# Reading a nanobody interface with an Enterobacterales cytoplasmic protein

The target is a cytoplasmic protein from Enterobacterales, or possibly one domain of it. The binding site combines an acidic stretch of helix with neighboring strands and a short loop, which mix aromatic, aliphatic and polar side chains.

Target sequence: MNIWLVSWQTDAGSNTYEYHALLKGTDCALAEPACERMGTTWWPEAQPVSSEGCYWQFTRGQVWLKSLFLLDGQQGKTLSDLGVFDEWTISGTPDAPVICDNGGSRWEDHRN

The binder is a nanobody, a single antibody domain with three variable loops called CDR1, CDR2 and CDR3.

Starting nanobody sequence: EVQLVESGGGLVQAGGSLRLSCVASGITLGNHVMAWYRQPPGNERDWVATILVLRTSYADSVKGRFTVSRDNAKNTLYLQMNSLEPEDTATYYCWDPASEIWGQGTLVTVSS

Structure prediction before any mutation:
Amino acid sequence: MNIWLVSWQTDAGSNTYEYHALLKGTDCALAEPACERMGTTWWPEAQPVSSEGCYWQFTRGQVWLKSLFLLDGQQGKTLSDLGVFDEWTISGTPDAPVICDNGGSRWEDHRN
Amino acid sequence: EVQLVESGGGLVQAGGSLRLSCVASGITLGNHVMAWYRQPPGNERDWVATILVLRTSYADSVKGRFTVSRDNAKNTLYLQMNSLEPEDTATYYCWDPASEIWGQGTLVTVSS
Repeated sequence: MNIWLVSWQTDAGSNTYEYHALLKGTDCALAEPACERMGTTWWPEAQPVSSEGCYWQFTRGQVWLKSLFLLDGQQGKTLSDLGVFDEWTISGTPDAPVICDNGGSRWEDHRN
Repeated sequence: EVQLVESGGGLVQAGGSLRLSCVASGITLGNHVMAWYRQPPGNERDWVATILVLRTSYADSVKGRFTVSRDNAKNTLYLQMNSLEPEDTATYYCWDPASEIWGQGTLVTVSS
């Protein structure tokens, strides 16, 4: 099981937010495709107006990936045990990554 | 404090090659999303390429000719530019989305 600490920034109107979460999965090849899917579906009611690698512009605002840090086993356990991060399990394929919470709800279902 | 310093620009004939470097200080690049942008004379800054951990992406105008890479031991981002065209003439900037820091830029002039 691999665990990443993923960090995002989003600006919408006058509001700026950072979002930090744990991604988990057995296939390292899915981490970057999953981040791309998360970025393109940040606001489910809209498509990105443009994209520049890991930066997505929407009519509502913009979002970008700041970092994707692969954690070692001790780091992953420690951060997960704190219980303060959202945790997402990645599966599927690089062309169709699936991102779900511990209850099986999809990332896209949480975007509102 | 975070600094990004580009180098490697110069005058080159069409069809030639250049390698640009971006040396970072005050941060460790290994987990960061990094990007190259360029500003042609009298025009807006355009996205060129982005690198995450393993995945790279490119603007359509440079695909197949440009390659972005990173050397974590030297804390340096590279842009290898091959088959240069006069339309590639611009000031090239490296960008760190996490710190929101731009480099000072390095000028590339491609003569026909």

Residues are numbered sequentially along each chain, with no antibody numbering scheme. Every structure and outcome here is a computed view of the interface, and none is a laboratory measurement.

In the starting complex, CDR1 runs along the target strand that carries Leu65 to Phe69. CDR2 faces the helix bearing Glu32, Pro33 and Glu36, while CDR3 lies near the target's Gln9, Trp64 and Lys66. The binder's framework contributes Tyr37 and Trp47, which meet the target around Glu52 and Gly53.

Each step makes a mutation in the binder and compares the result with the running best, which is initially the starting design.

## CDR3 near Gln9

The binder bearing E100L is predicted to underperform the running best by a wide margin. Its original Glu100 hydrogen bonds to the target's Gln9, and with leucine there the complex cannot be modelled reliably. Leucine's side chain has no hydrogen-bonding groups, so a plausible reading is that this spot needs a polar residue. Glu100 stays.

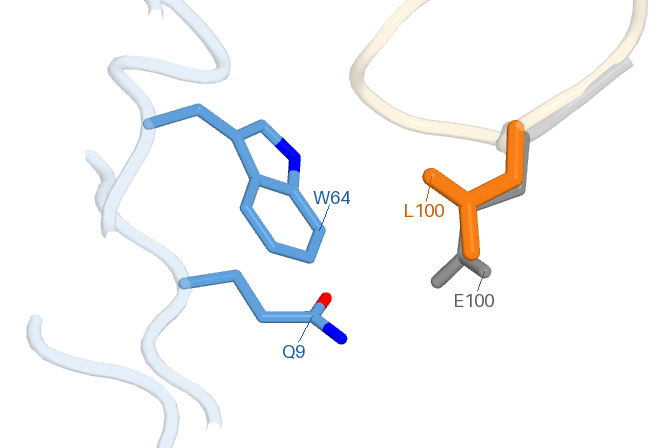
The E100L mutation is shown near target Gln9 and Trp64, with the old side chain in gray, the new one in orange and target residues in blue. These views use one predicted model apiece and draw its polar contacts as dashes; the text goes by what most predictions agree on, which may be fewer bonds.

## CDR2 between helix and strand

For V53N, the prediction is a setback. The binder's Val53 only grazes the target's Glu32 and Leu68, yet the asparagine variant has no dependable placement on the target. A polar amide may be a poor neighbor for Leu68, or it may disturb the loop itself. Even a residue with little direct contact can matter, and valine is kept.

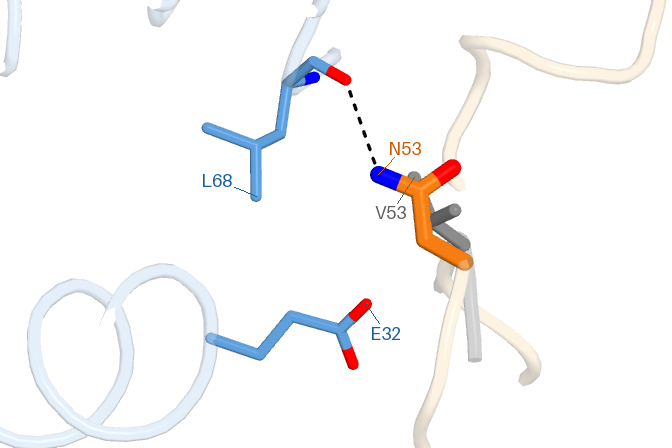
Binder mutation V53N is shown with target Glu32 and Leu68.

With L52V, predicted affinity is maintained. The binder's Leu52 rests against the target's Glu32, Cys54, Leu65 and Leu68, whereas the shorter valine reaches only Glu32 and Leu68. Binder Val33 also loses touch with Cys54. This largely hydrophobic patch apparently tolerates a smaller nonpolar residue, but nothing is gained, so Leu52 remains.

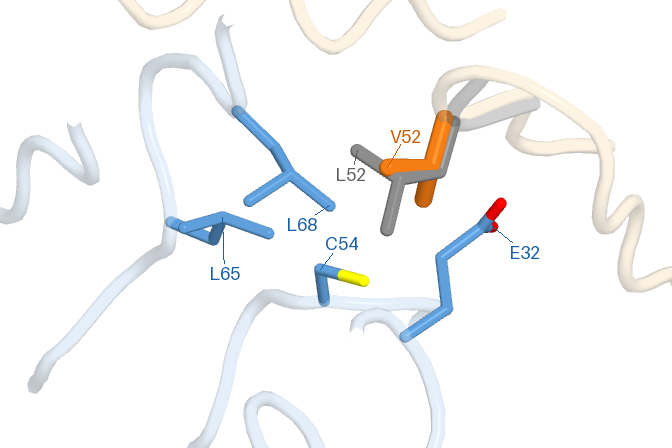
The L52V mutation is shown among target Glu32, Cys54, Leu65 and Leu68.

The mutation L54E leaves predicted affinity about where it is. The binder's Leu54 makes a backbone hydrogen bond to the target's Glu32, and glutamate preserves it. The new side chain also brings a negative charge close to Glu32, which would ordinarily be unfavorable. The lack of a clear penalty suggests that the main chain does the work here. The running best is unchanged.

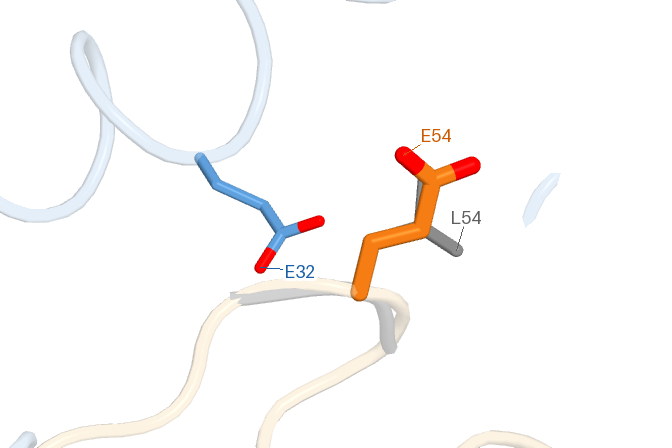
Binder mutation L54E is shown beside target Glu32.

## CDR1 along the strand

Introduce N31L and what you get is a steep decline in predicted binding. The binder's Asn31 forms a backbone-to-backbone hydrogen bond with the target's Leu68 and lies against Phe69. Leucine might seem a natural partner for that aromatic ring, but the variant yields no trustworthy complex. Its bulk, or its preferred backbone shape, may keep the main chains from pairing. It is not adopted.

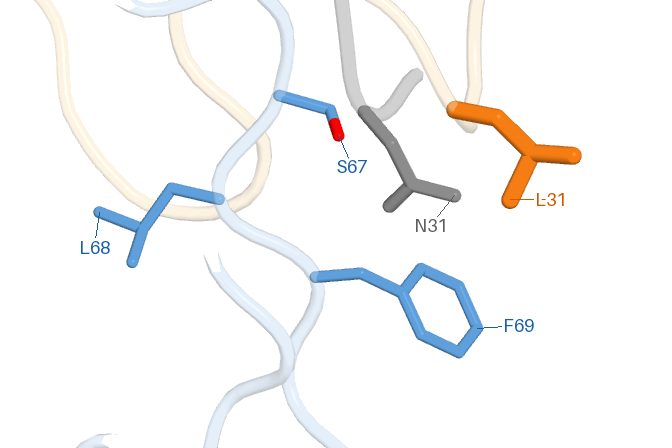
The N31L mutation is shown next to target Ser67, Leu68 and Phe69.

Variant N31I behaves in the model as a severely compromised binder. Where Asn31 pairs with target Leu68 and touches Phe69, isoleucine leaves the binding arrangement uncertain. Isoleucine branches right next to the backbone, restricting the shapes a loop can take. Since leucine fares badly too, branching at that atom cannot be the whole story, and large aliphatic residues seem ill suited here. Asn31 stays in the running best.

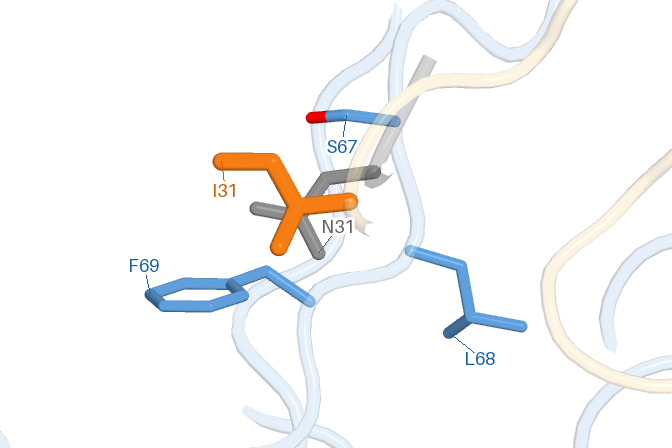
Binder mutation N31I is shown with target Ser67, Leu68 and Phe69.

## CDR2 around Glu32

The binder bearing L54R is predicted to perform like the running best. Arginine retains the backbone hydrogen bond that Leu54 makes to the target's Glu32, but forms no salt bridge despite its opposite charge. Nonpolar, acidic and basic residues thus give similar results, strengthening the inference that the side chain matters little. Leu54 is retained.

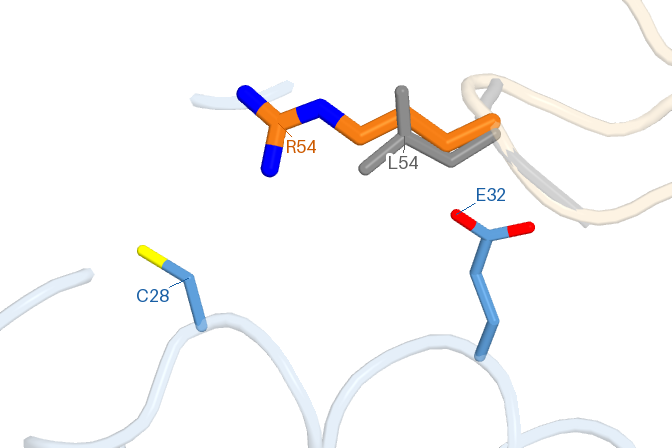
The L54R mutation is shown near target Cys28 and Glu32.

The computed verdict on R55K is a setback. The binder's Arg55 makes a backbone hydrogen bond to the target's Glu32, leans on Glu32 and Pro33, and forms a salt bridge with Glu36. Lysine keeps the positive charge, yet no reliable complex emerges. Its compact amine differs from arginine's broad, flat guanidinium group, and charge alone is evidently not enough to make the two interchangeable. Arginine stays.

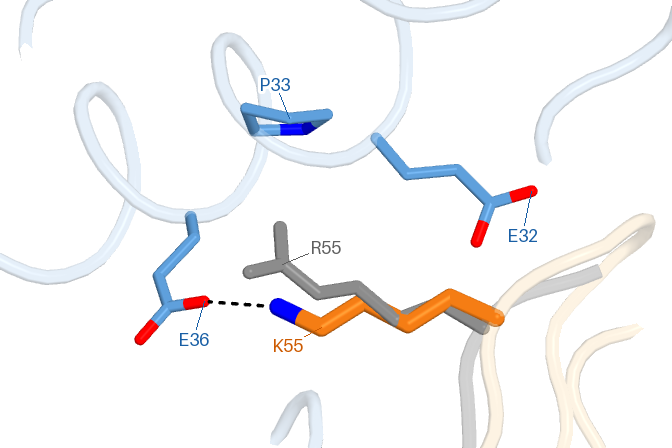
Binder mutation R55K is shown facing target Glu32, Pro33 and Glu36.

After R55N, modelled affinity holds roughly steady. Asparagine keeps the backbone hydrogen bond and the packing against target Glu32, while giving up Arg55's Pro33 contact and its salt bridge to Glu36. That bridge therefore looks dispensable, and its loss cannot by itself account for the lysine result. The contacts do not explain why asparagine is tolerated and lysine is not. The running best keeps Arg55.

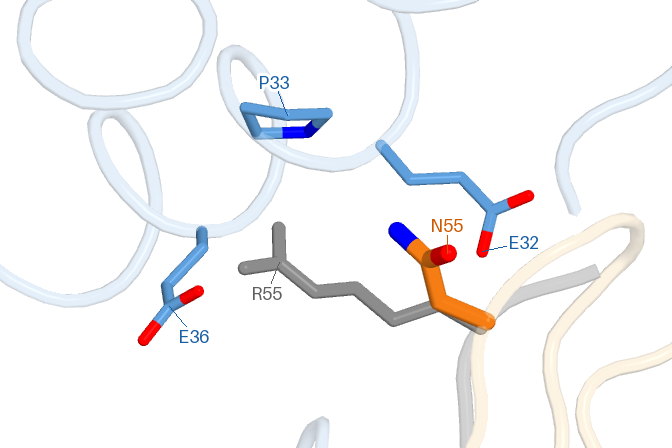
The R55N mutation is shown with target Glu32, Pro33 and Glu36.

The mutation L54P sharply weakens predicted affinity. Leucine, glutamate and arginine at this binder position all support a backbone hydrogen bond to target Glu32, but with proline the binder finds no convincing placement. Proline lacks the backbone NH that could donate to a carboxylate, and its ring constrains the loop. Either effect fits a position that accepts varied side chains but depends on its main chain. Proline is discarded.

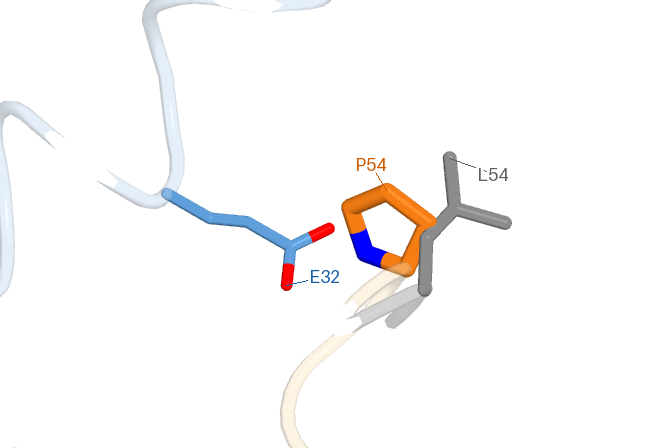
The L54P variant is laid onto the earlier design's pose, beside target Glu32.

Introduce V53L and the model shows no real shift in binding. The binder's Val53 only brushes target Glu32 and Leu68, whereas the longer leucine settles against Leu68. Two nonpolar side chains make a chemically sensible pair, but an added contact does not always bring a benefit. Val53 remains.

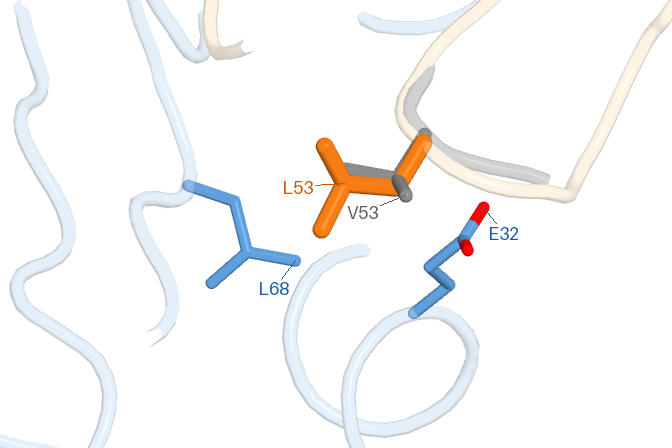
Binder mutation V53L is shown between target Glu32 and Leu68.

Variant V53K is predicted to be a compromised binder. Lysine could in principle pair with the target's Glu32, but valine's light contacts with Glu32 and Leu68 give way to a complex too uncertain to interpret. Taken with the asparagine and leucine results, this suggests that position 53 prefers a nonpolar residue, even with an acid nearby. The starting design is still the running best.

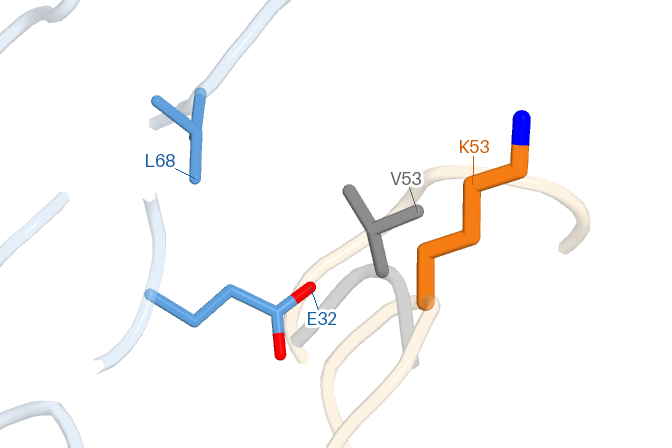
The V53K mutation is shown with target Glu32 and Leu68.

## CDR1 and CDR2 on either side of Leu68

The binder bearing N31G is predicted to outperform the running best by a wide margin. Glycine keeps the backbone pairing with target Leu68 and gives up Asn31's contact with Phe69. The binder's His32 now lies against that ring, and Val53 gains a backbone hydrogen bond to target Glu32.

With no side chain, glycine needs little room and can adopt backbone angles that most residues find costly. Asparagine tolerates some of those angles, while leucine and especially isoleucine do so poorly. A tight turn at position 31 would fit all these results, though that remains an inference. N31G is carried forward in the new running best.

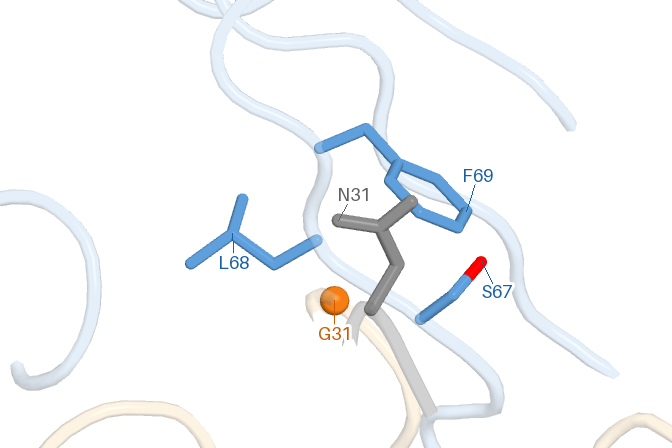
Binder mutation N31G is shown alongside target Ser67, Leu68 and Phe69.

On this new background, V53I amounts to a neutral change in the prediction. Valine and isoleucine both make the backbone hydrogen bond to target Glu32 and both nestle against that residue. They are nonpolar and similarly branched, and the extra carbon seems to find nothing useful to do. Val53 is kept.

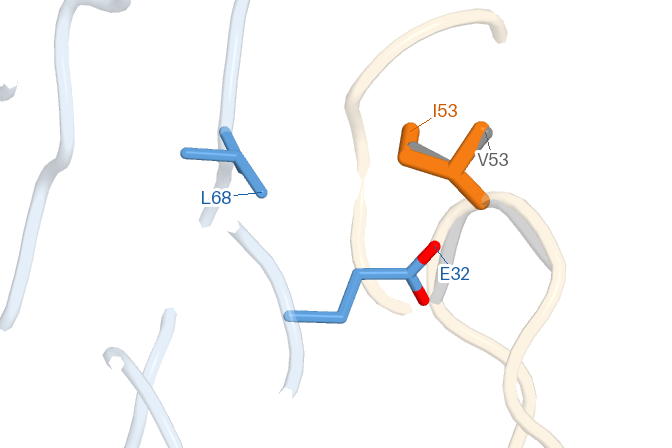
The V53I mutation is shown near target Glu32 and Leu68.

With H32V, predicted affinity worsens. The binder's His32 sits against target Phe69, whereas valine makes only glancing contact with Lys66, Ser67 and Phe69. Binder Leu52 picks up a contact with target Cys54, which is not enough to compensate. Histidine's flat ring probably offers Phe69 a surface that the short valine cannot match, and His32 stays.

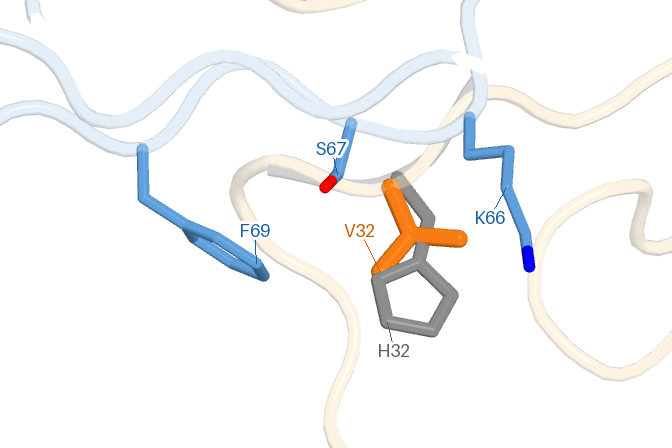
Binder mutation H32V is shown with target Lys66, Ser67 and Phe69.

## CDR3 against Trp64

The mutation P97A improves predicted affinity. In the running best, the binder's Pro97 only skims the target's Trp64 and Lys66. Alanine makes a backbone hydrogen bond to Trp64, a kind of contact that Pro97 has in the starting design but lacks on the N31G background. Binder Trp95 and Glu100 also come to rest against Trp64, while Thr50 loses its contact with target Cys54. Removing the rigid proline ring plausibly lets CDR3 fit more closely around the large tryptophan side chain. P97A is carried forward.

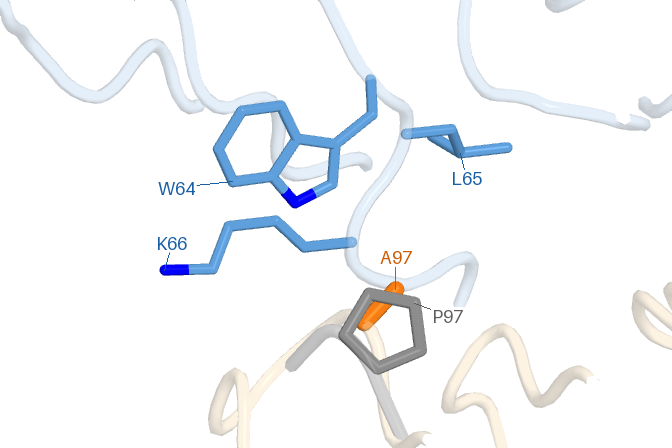
The P97A mutation is shown beside target Trp64, Leu65 and Lys66.

## The interface as a whole

The best design overall is N31G/P97A. It is predicted to bind far better than the starting nanobody, and its interface is modelled with confidence.

Final nanobody sequence: EVQLVESGGGLVQAGGSLRLSCVASGITLGGHVMAWYRQPPGNERDWVATILVLRTSYADSVKGRFTVSRDNAKNTLYLQMNSLEPEDTATYYCWDAASEIWGQGTLVTVSS

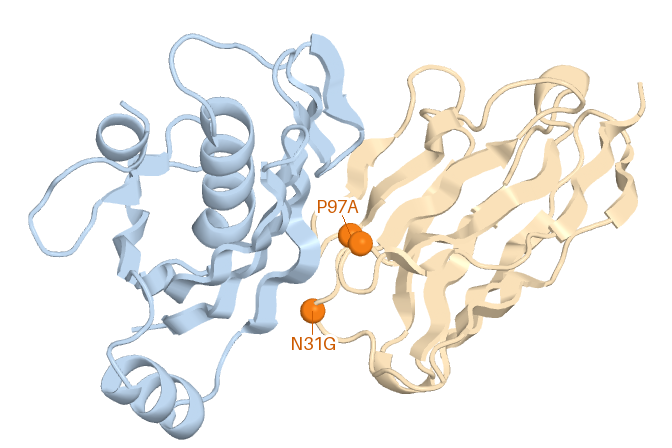
The whole final complex is shown with the target in pale blue, the binder in pale orange and the side chains that differ from the start as orange spheres.

The predictions favor a binder that brings its backbone close to this target. In CDR1, Gly31 pairs with target Leu68 and Val33 with Lys66, while His32 covers Phe69. Glycine is favored at 31, where leucine and isoleucine are best avoided, and histidine does better than valine at 32.

In CDR2, the backbone of residues 53 to 55 hydrogen bonds to target Glu32. The predictions favor nonpolar residues at 52 and 53, and argue against asparagine or lysine at 53. Position 54 accepts leucine or either charge, but not proline. Position 55 takes arginine or asparagine, but not lysine, and the salt bridge to target Glu36 appears optional.

In CDR3, alanine is favored over proline at 97, with Trp95 contacting target Tyr55 and Trp64 and Ala98 holding Lys66. Glutamate is preferred to leucine at 100, although in the final complex it lies against Trp64 and no longer bonds to Gln9. Binder Tyr37, Trp47 and Thr50 complete the interface around target Glu52 and Gly53, but like residues 33, 95 and 98 they are not varied here. Overall, the predictions favor small residues at 31 and 97 and intact backbone hydrogen bonds over added hydrophobic bulk or extra charge.